Designing a minibinder against a peptidyl-prolyl cis-trans isomerase

The target is a peptidyl-prolyl cis-trans isomerase from Betaproteobacteria, or possibly one domain of it.

Target sequence: MRLTTNQGVIELGLDRNHAPVTVDNFLKYVNDGFYNGTVFHRVISNFVIQGGGVIRTNAGLSEKTPTYPAITLESQNGLSNVRGTLAMARTAVADSATSQFYVNVVDNLNLNYVNAANPGYAVFGQVTVGMDVVDKIRAVNTNAQDVPLVDVTITEAKVIQ

Starting binder sequence: QRRKLTREEWADFVREAVAELKAGGIKNAYDRDAQIARLRKSPLVRDYPEEEMDQLWKQVKGMFKMMNQQQ

This is the structural model for those sequences.
């Protein structure tokens, strides 16, 4: 699938075999146009770029209401949070992921499954084209809350062949 | 010369540091200087240069934010 951003194009390979629930959920949001106009609202240069749930309004950044139920955590699928991989953000509740996702900009093995108390984050794909665009995004100037000073916007997310 | 942590040791250290933040509440969780001083209590990283401590702290902070701020 393709993310078109104001910083360039990122293409993602999705691993339905290892993360079927996560991939199907992500594609529902893509095909609904949910990600269009969302920003990468959390950018940490030695950790992740995170987006897919926040928009810019006149009043500031605002969370979009998820349109599908939270999904089960597929973190025991044999995929590792290494540089270039795509995973779902969530709350402290393991089965709480909805729309928000992140890209690992370094190896983040601390995000892998360990046990029930440290269940990690579900990797469901990887960057196939545009890791240089991800590296450009990770390096943007951010405020004290790790929000880019100039919005990094997903202008279109779509399935490609 | 002090040995650098392996990738796995770094990951374990970050997870433990985040667990300590969660256990200590959020009173000074984002106070960089206080948290770097806390991290330096471990002999594993006590003598790390400030630049490496800043990178370590950014990962600890990032993981803590991800686990406790996303709703």
């Amino acid at each position: 699938m393709r993310l078109t951003t104001n910083q360039g194009v990122i293409e993602l390979g999705l691993d339905r075999n290892h993360a079927p629930v996560t991939v199907d959920n992500f594609l529902k949001y893509v095909n609904d146009g949910f990600y269009n106009g969302t920003v990468f609202h959390r950018v940490i240069s030695n950790f992740v770029i995170q987006g897919g749930g926040v928009i810019r309004t006149n009043a500031g950044l605002s969370e979009k209401t998820p349109t599908y139920p939270a999904i089960t955590l597929e973190s025991q699928n044999g995929l590792s949070n290494v540089r270039g991989t795509l995973a779902m953000a969530r709350t402290a509740v393991a089965d709480s992921a909805t729309s928000q996702f992140y890209v690992n900009v370094v190896d983040n093995l601390n995000l892998n499954y360990v046990n029930a108390a440290n269940p990690g984050y579900a990797v469901f794909g990887q960057v196939t084209v545009g890791m240089d665009v991800v590296d450009k995004i990770r390096a943007v100037n951010t405020n004290a809350q790790d929000v880019p000073l100039v919005d990094v916007t997903i202008t279109e997310a779509k399935v490609i062949q | 010369q002090r040995r650098k942590l392996t990738r796995e040791e770094w990951a374990d250290f970050v997870r433990e540091a985040v667990a300590e933040l969660k256990a200590g509440g959020i009173k000074n969780a984002y106070d960089r200087d206080a948290q770097i001083a806390r991290l330096r209590k471990s002999p594993l990283v006590r003598d790390y240069p400030e630049e490496e401590m800043d990178q370590l702290w950014k990962q600890v902070k990032g993981m803590f934010k991800m686990m406790n701020q996303q709703q």

All structures and outcomes here come from comparing computed predictions, and none is measured.

1. What does V14G do in the binder's first helix, where valine rests against target N110? The substitution is predicted to be damaging, so the starting design remains the incumbent, the best so far. No reliable binding mode emerges. Glycine probably both removes the contact and loosens the helix.

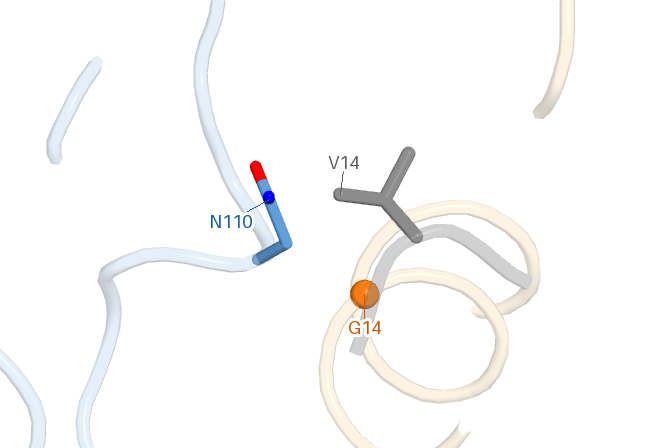
V14G beside target N110, with the old side chain gray, the new one orange and target residues blue. Throughout, dashed lines are the polar contacts of just the one model drawn; the text follows the consensus of the predictions, so the two can differ.

2. How do Q55M, K58R, G62A and M66R fare together in helix 3? Q55 makes a backbone hydrogen bond to target N46, K58 grazes I44 and N46, G62 grazes I44 and F47, and M66 nestles among F47, V48, Y102 and Y121. This design is expected to reduce affinity sharply, and its placement is uncertain. A charge in methionine's hydrophobic site is a plausible cause, though no substitution is isolated.

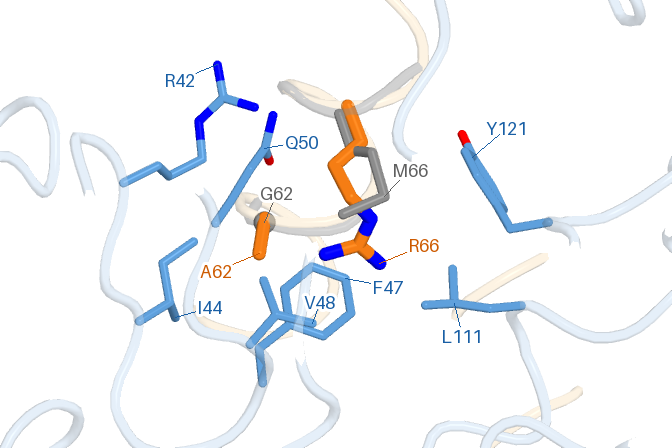
M66R and G62A overlaid on the earlier pose, near target I44, F47 and Y121.

3. What about A11R, Q59P, K61H and M66F? A11 sits against target L109 and N110, Q59 hydrogen-bonds to N108 and the N46 backbone, K61 forms a salt bridge with D146, and M66 occupies the aromatic pocket. The set is predicted to be severely damaging, with no dependable complex. Proline may break helix 3, but any of the substitutions could contribute.

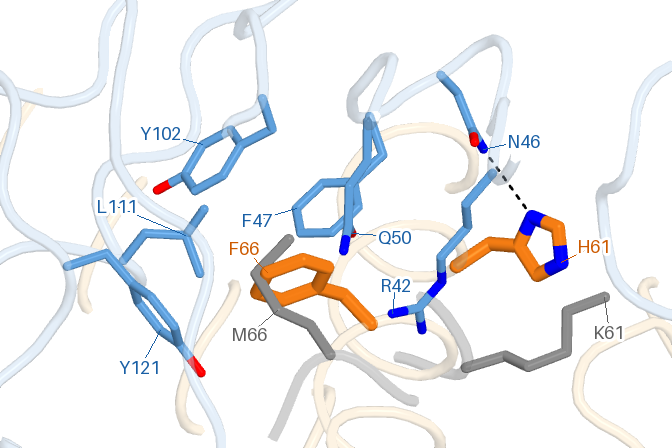
M66F and K61H with target R42, F47, Y102 and Y121.

4. What follows from M67V, at a residue whose backbone hydrogen-bonds to that of target A92? It is predicted to be highly advantageous, and this design becomes the incumbent. Valine only brushes A92 and Y121, while binder M66 gains contact with target L111. Valine's own contacts hardly explain the gain, but a shorter side chain may let its neighbor seat better.

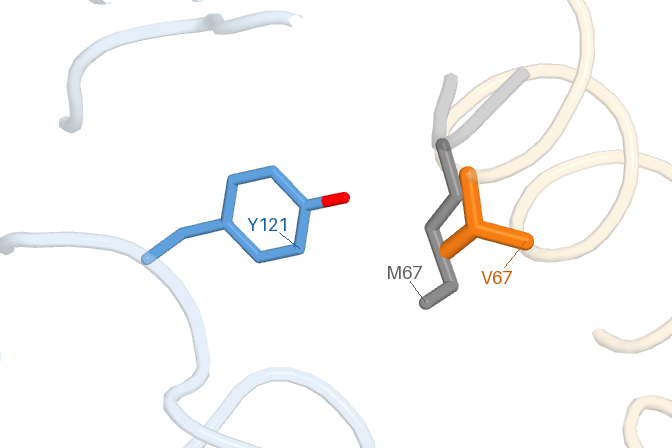
M67V beside target Y121.

5. What happens when K65D reverses the charge of a lysine paired with target D146? The design is expected to reduce affinity and is set aside. The salt bridge gives way to neighboring negative charges, which probably repel. Binder Q55 gains a hydrogen bond to target N46, but Q59 loses its bond to N108 and Q69 its bond to R42.

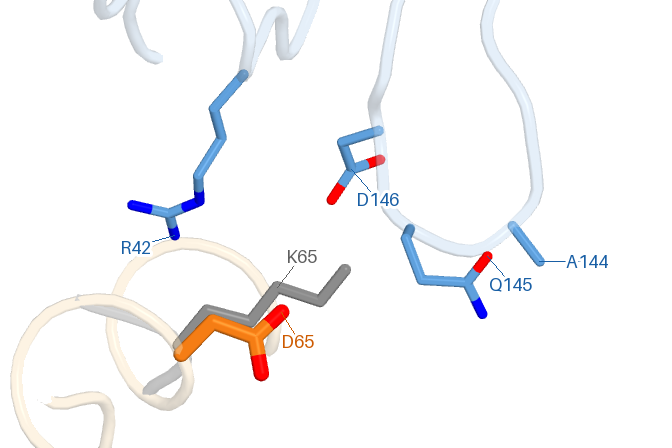
K65D with target R42, Q145 and D146.

6. How does Q59E fare, replacing a glutamine that now hydrogen-bonds to target N108 and the D107 backbone? It is predicted to be very damaging, and the binder finds no convincing position. Glutamate keeps the shape but cannot donate hydrogen bonds, and its charge may be unwelcome beside D107.

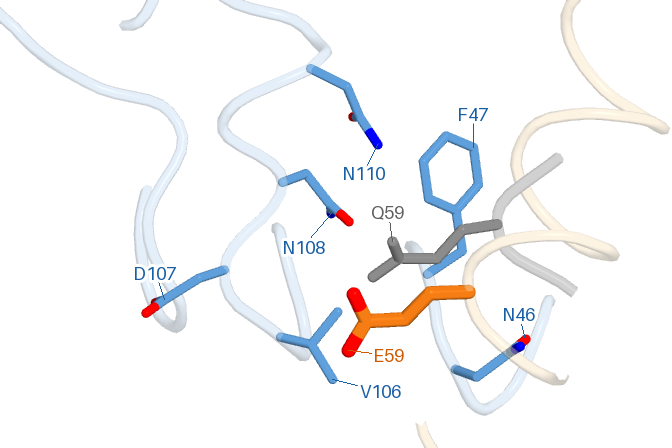
Q59E among target F47, D107 and N108.

7. And R15E, where arginine lies along target N110 and V114 and hydrogen-bonds to the L109 backbone? A large drop in affinity is expected, with no trustworthy arrangement of the chains. Glutamate is shorter and cannot donate to a backbone carbonyl, so helix 1 may lose an anchor.

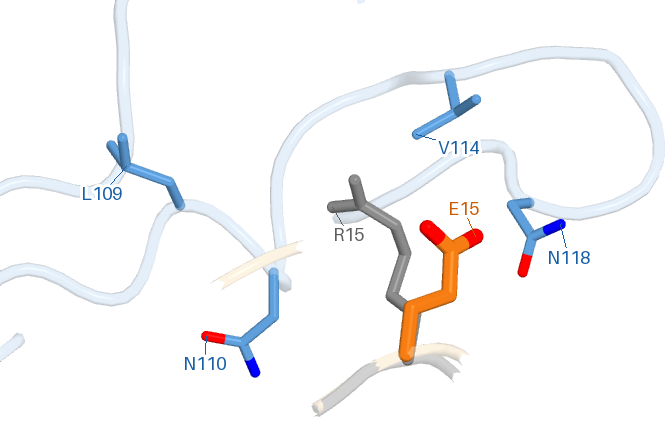
R15E overlaid on the earlier pose, near target L109, N110 and V114.

8. What comes of combining A29V, K65R, M66F and Q70P? The loop residue A29 has no lasting target contact, K65 pairs with target D146, M66 touches F47, Y102, L111 and Y121, and Q70 skims T91. The combination is predicted to be strongly damaging and leaves the docking unresolved. A rigid phenylalanine may fit the pocket poorly, though it is not tested alone.

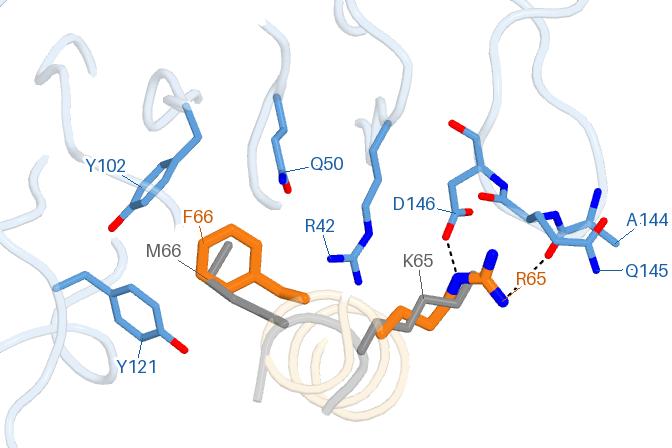
M66F and K65R with target Y102, Y121 and D146.

9. What does V67A do to a position in light contact with target A92 and Y121? It is expected to reduce affinity greatly, so valine stays. Alanine still brushes both, along with T91, but hydrogen bonds from binder K58 to target S45 and from Q69 to R42 disappear. Since valine outperforms both methionine and alanine, an intermediate size may fit best.

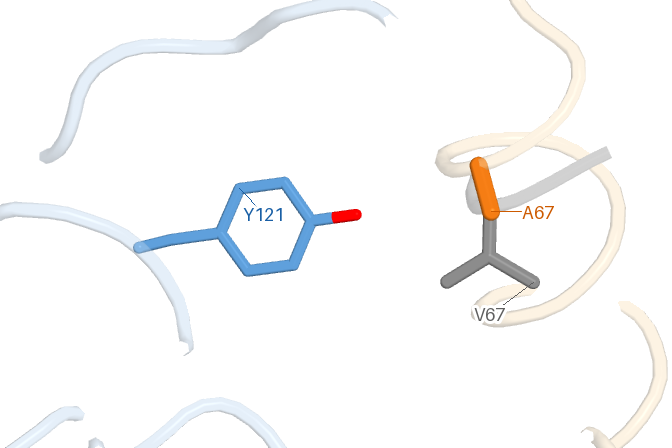
V67A beside target Y121.

10. What is the effect of G62K, where glycine passes close to target I44 and F47? The prediction is that it is highly damaging, and no credible complex forms. Helix 3 probably approaches this hydrophobic surface too closely to admit a long, charged side chain.

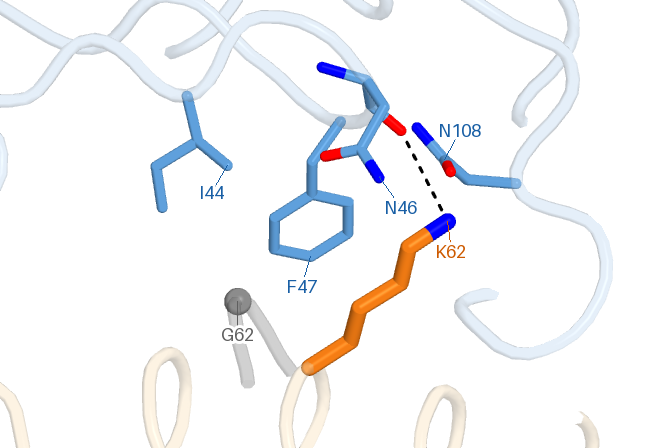
G62K with target I44, N46 and F47.

11. How does K58Q compare, given that lysine lies against target I44 and N46 and hydrogen-bonds to S45? This substitution is predicted to be advantageous and joins M67V in the incumbent. Glutamine keeps those contacts and adds a hydrogen bond to the N46 backbone, probably because an amide, both donor and acceptor, suits this loop. Elsewhere, binder Q59 settles against target F47 but loses its N108 bond, Q55 loses its N46 bond, and K65 nears the like-charged R42.

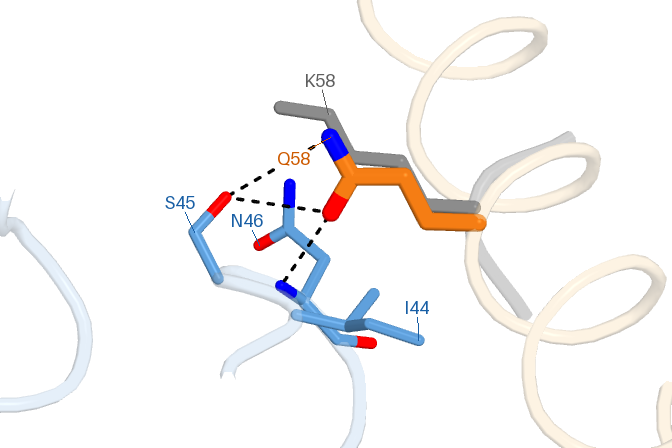
K58Q alongside target I44, S45 and N46.

12. What about Q69I in the binder's tail, which lightly touches target R42, Q50, R90, T91 and A92? Affinity is expected to fall steeply, and the binding mode becomes uncertain. These surroundings are largely polar, and isoleucine cannot make the hydrogen bonds available to glutamine, which may explain the loss.

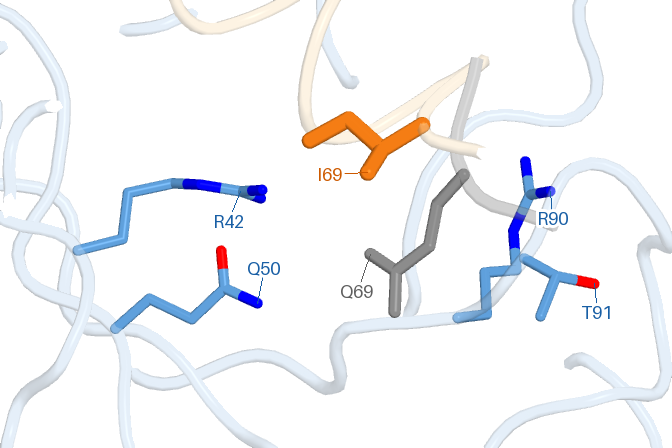
Q69I overlaid on the earlier pose, near target R42, Q50, R90 and T91.

13. What does M66L alone do in the pocket of target F47, Y102, L111 and Y121? Although chemically conservative, it is predicted to be very damaging. Leucine reaches A89 and keeps the other pocket contacts except F47, while binder Q71 comes away from target T91. The pocket seems to need methionine's flexible, unbranched shape as well as its hydrophobicity.

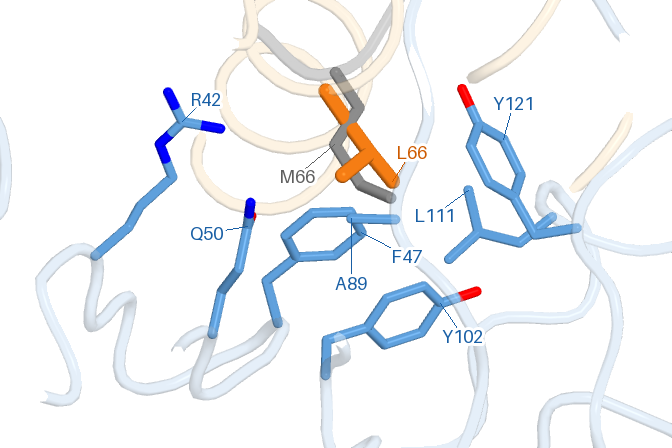
M66L among target F47, A89, Y102, L111 and Y121.

14. What results from R7H, replacing an arginine that rests on target L109 and forms a salt bridge with D107? The design is expected to reduce affinity substantially. Histidine only grazes both residues, and binder Q71 again leaves target T91. Shorter and mostly uncharged, histidine probably cannot sustain the ion pair.

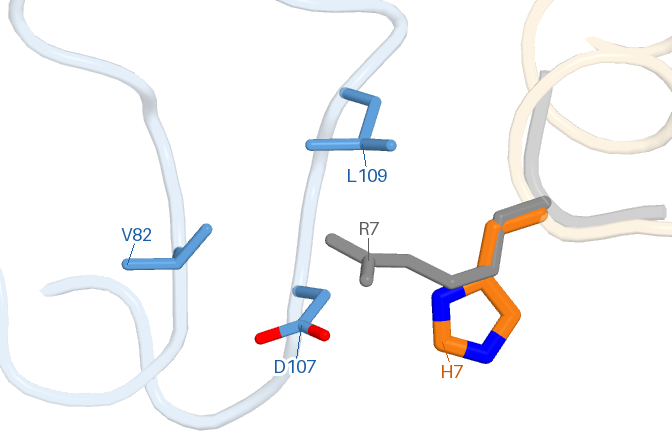
R7H with target V82, D107 and L109.

15. What of E8H next door, where glutamate just reaches target L109? It is predicted to be tolerated, with essentially no change, and the incumbent stands. Histidine lies more fully against L109, and binder Q55 regains its backbone hydrogen bond to target N46. The position may be too peripheral for added contact to matter.

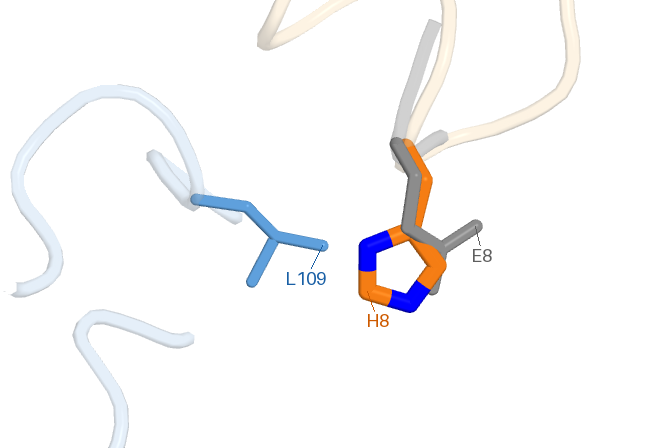
E8H beside target L109.

16. How do D54T, Q59L, G62W and M66Q act together? D54 skims target N46, Q59 leans on F47, G62 grazes I44 and F47, and M66 fills the pocket. This design is predicted to be severely damaging and cannot be placed reliably. Tryptophan may crowd the interface and glutamine may be too polar for the pocket, but the effects cannot be separated.

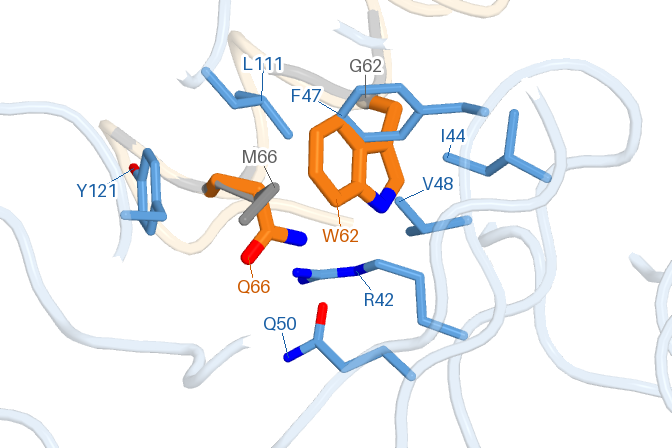
M66Q and G62W overlaid on the earlier pose, near target I44, F47, L111 and Y121.

17. What do W10R, D12A, V14I and Y30N bring? Of the original residues, only V14 touches the target consistently, at N110. The set is expected to enhance affinity and is carried forward as the incumbent. I14 keeps the N110 contact, R10 brushes target N46, and A12 and N30 make no lasting contact. Binder R7 lies closer against target D107, Q55 and Q59 regain bonds to N46 and the D107 backbone, and K65 moves away from R42, while R15 loses its L109 bond. Helix 1 may sit better, but no single substitution can take the credit.

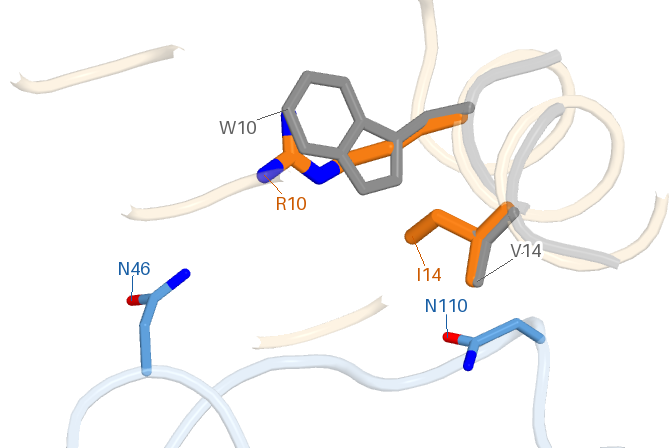
V14I and W10R with target N46 and N110.

This last design is the best overall, carrying W10R, D12A, V14I, Y30N, K58Q and M67V. It has a confidently modelled interface and is expected to enhance affinity greatly over the start.

Final binder sequence: QRRKLTREERAAFIREAVAELKAGGIKNANDRDAQIARLRKSPLVRDYPEEEMDQLWQQVKGMFKMVNQQQ

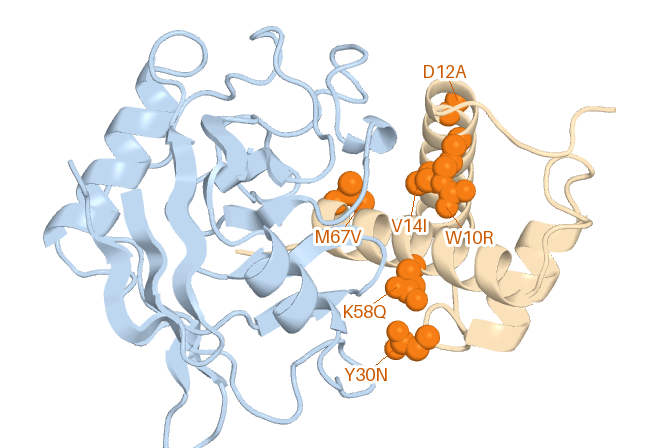
The final complex, with the target pale blue, the binder pale orange and side chains that differ from the start as orange spheres.

What does this target want from a binder? In helix 3, the predictions favor methionine at 66 in the pocket of target F47, Y102, L111 and Y121, glycine at 62 and valine at 67, with M63 covering target F47, N110 and L111. Around this core they favor glutamines: Q58 at the target's I44 to N46 loop, Q59 at D107 and N108, and Q69 at R42, Q50 and Q100. Binder K65, accompanied by K61, supplies positive charge to target D146. In helix 1, they favor arginine at 7 for target D107, arginine at 15 along N110 and V114, and valine or isoleucine at 14 against N110, while position 8 has some latitude.

The predictions argue against acidic residues at binder positions 15, 59 and 65, histidine at 7, glycine at 14, a long side chain at 62, alanine at 67 and a hydrophobic replacement at 69. At 66, even leucine is disfavored.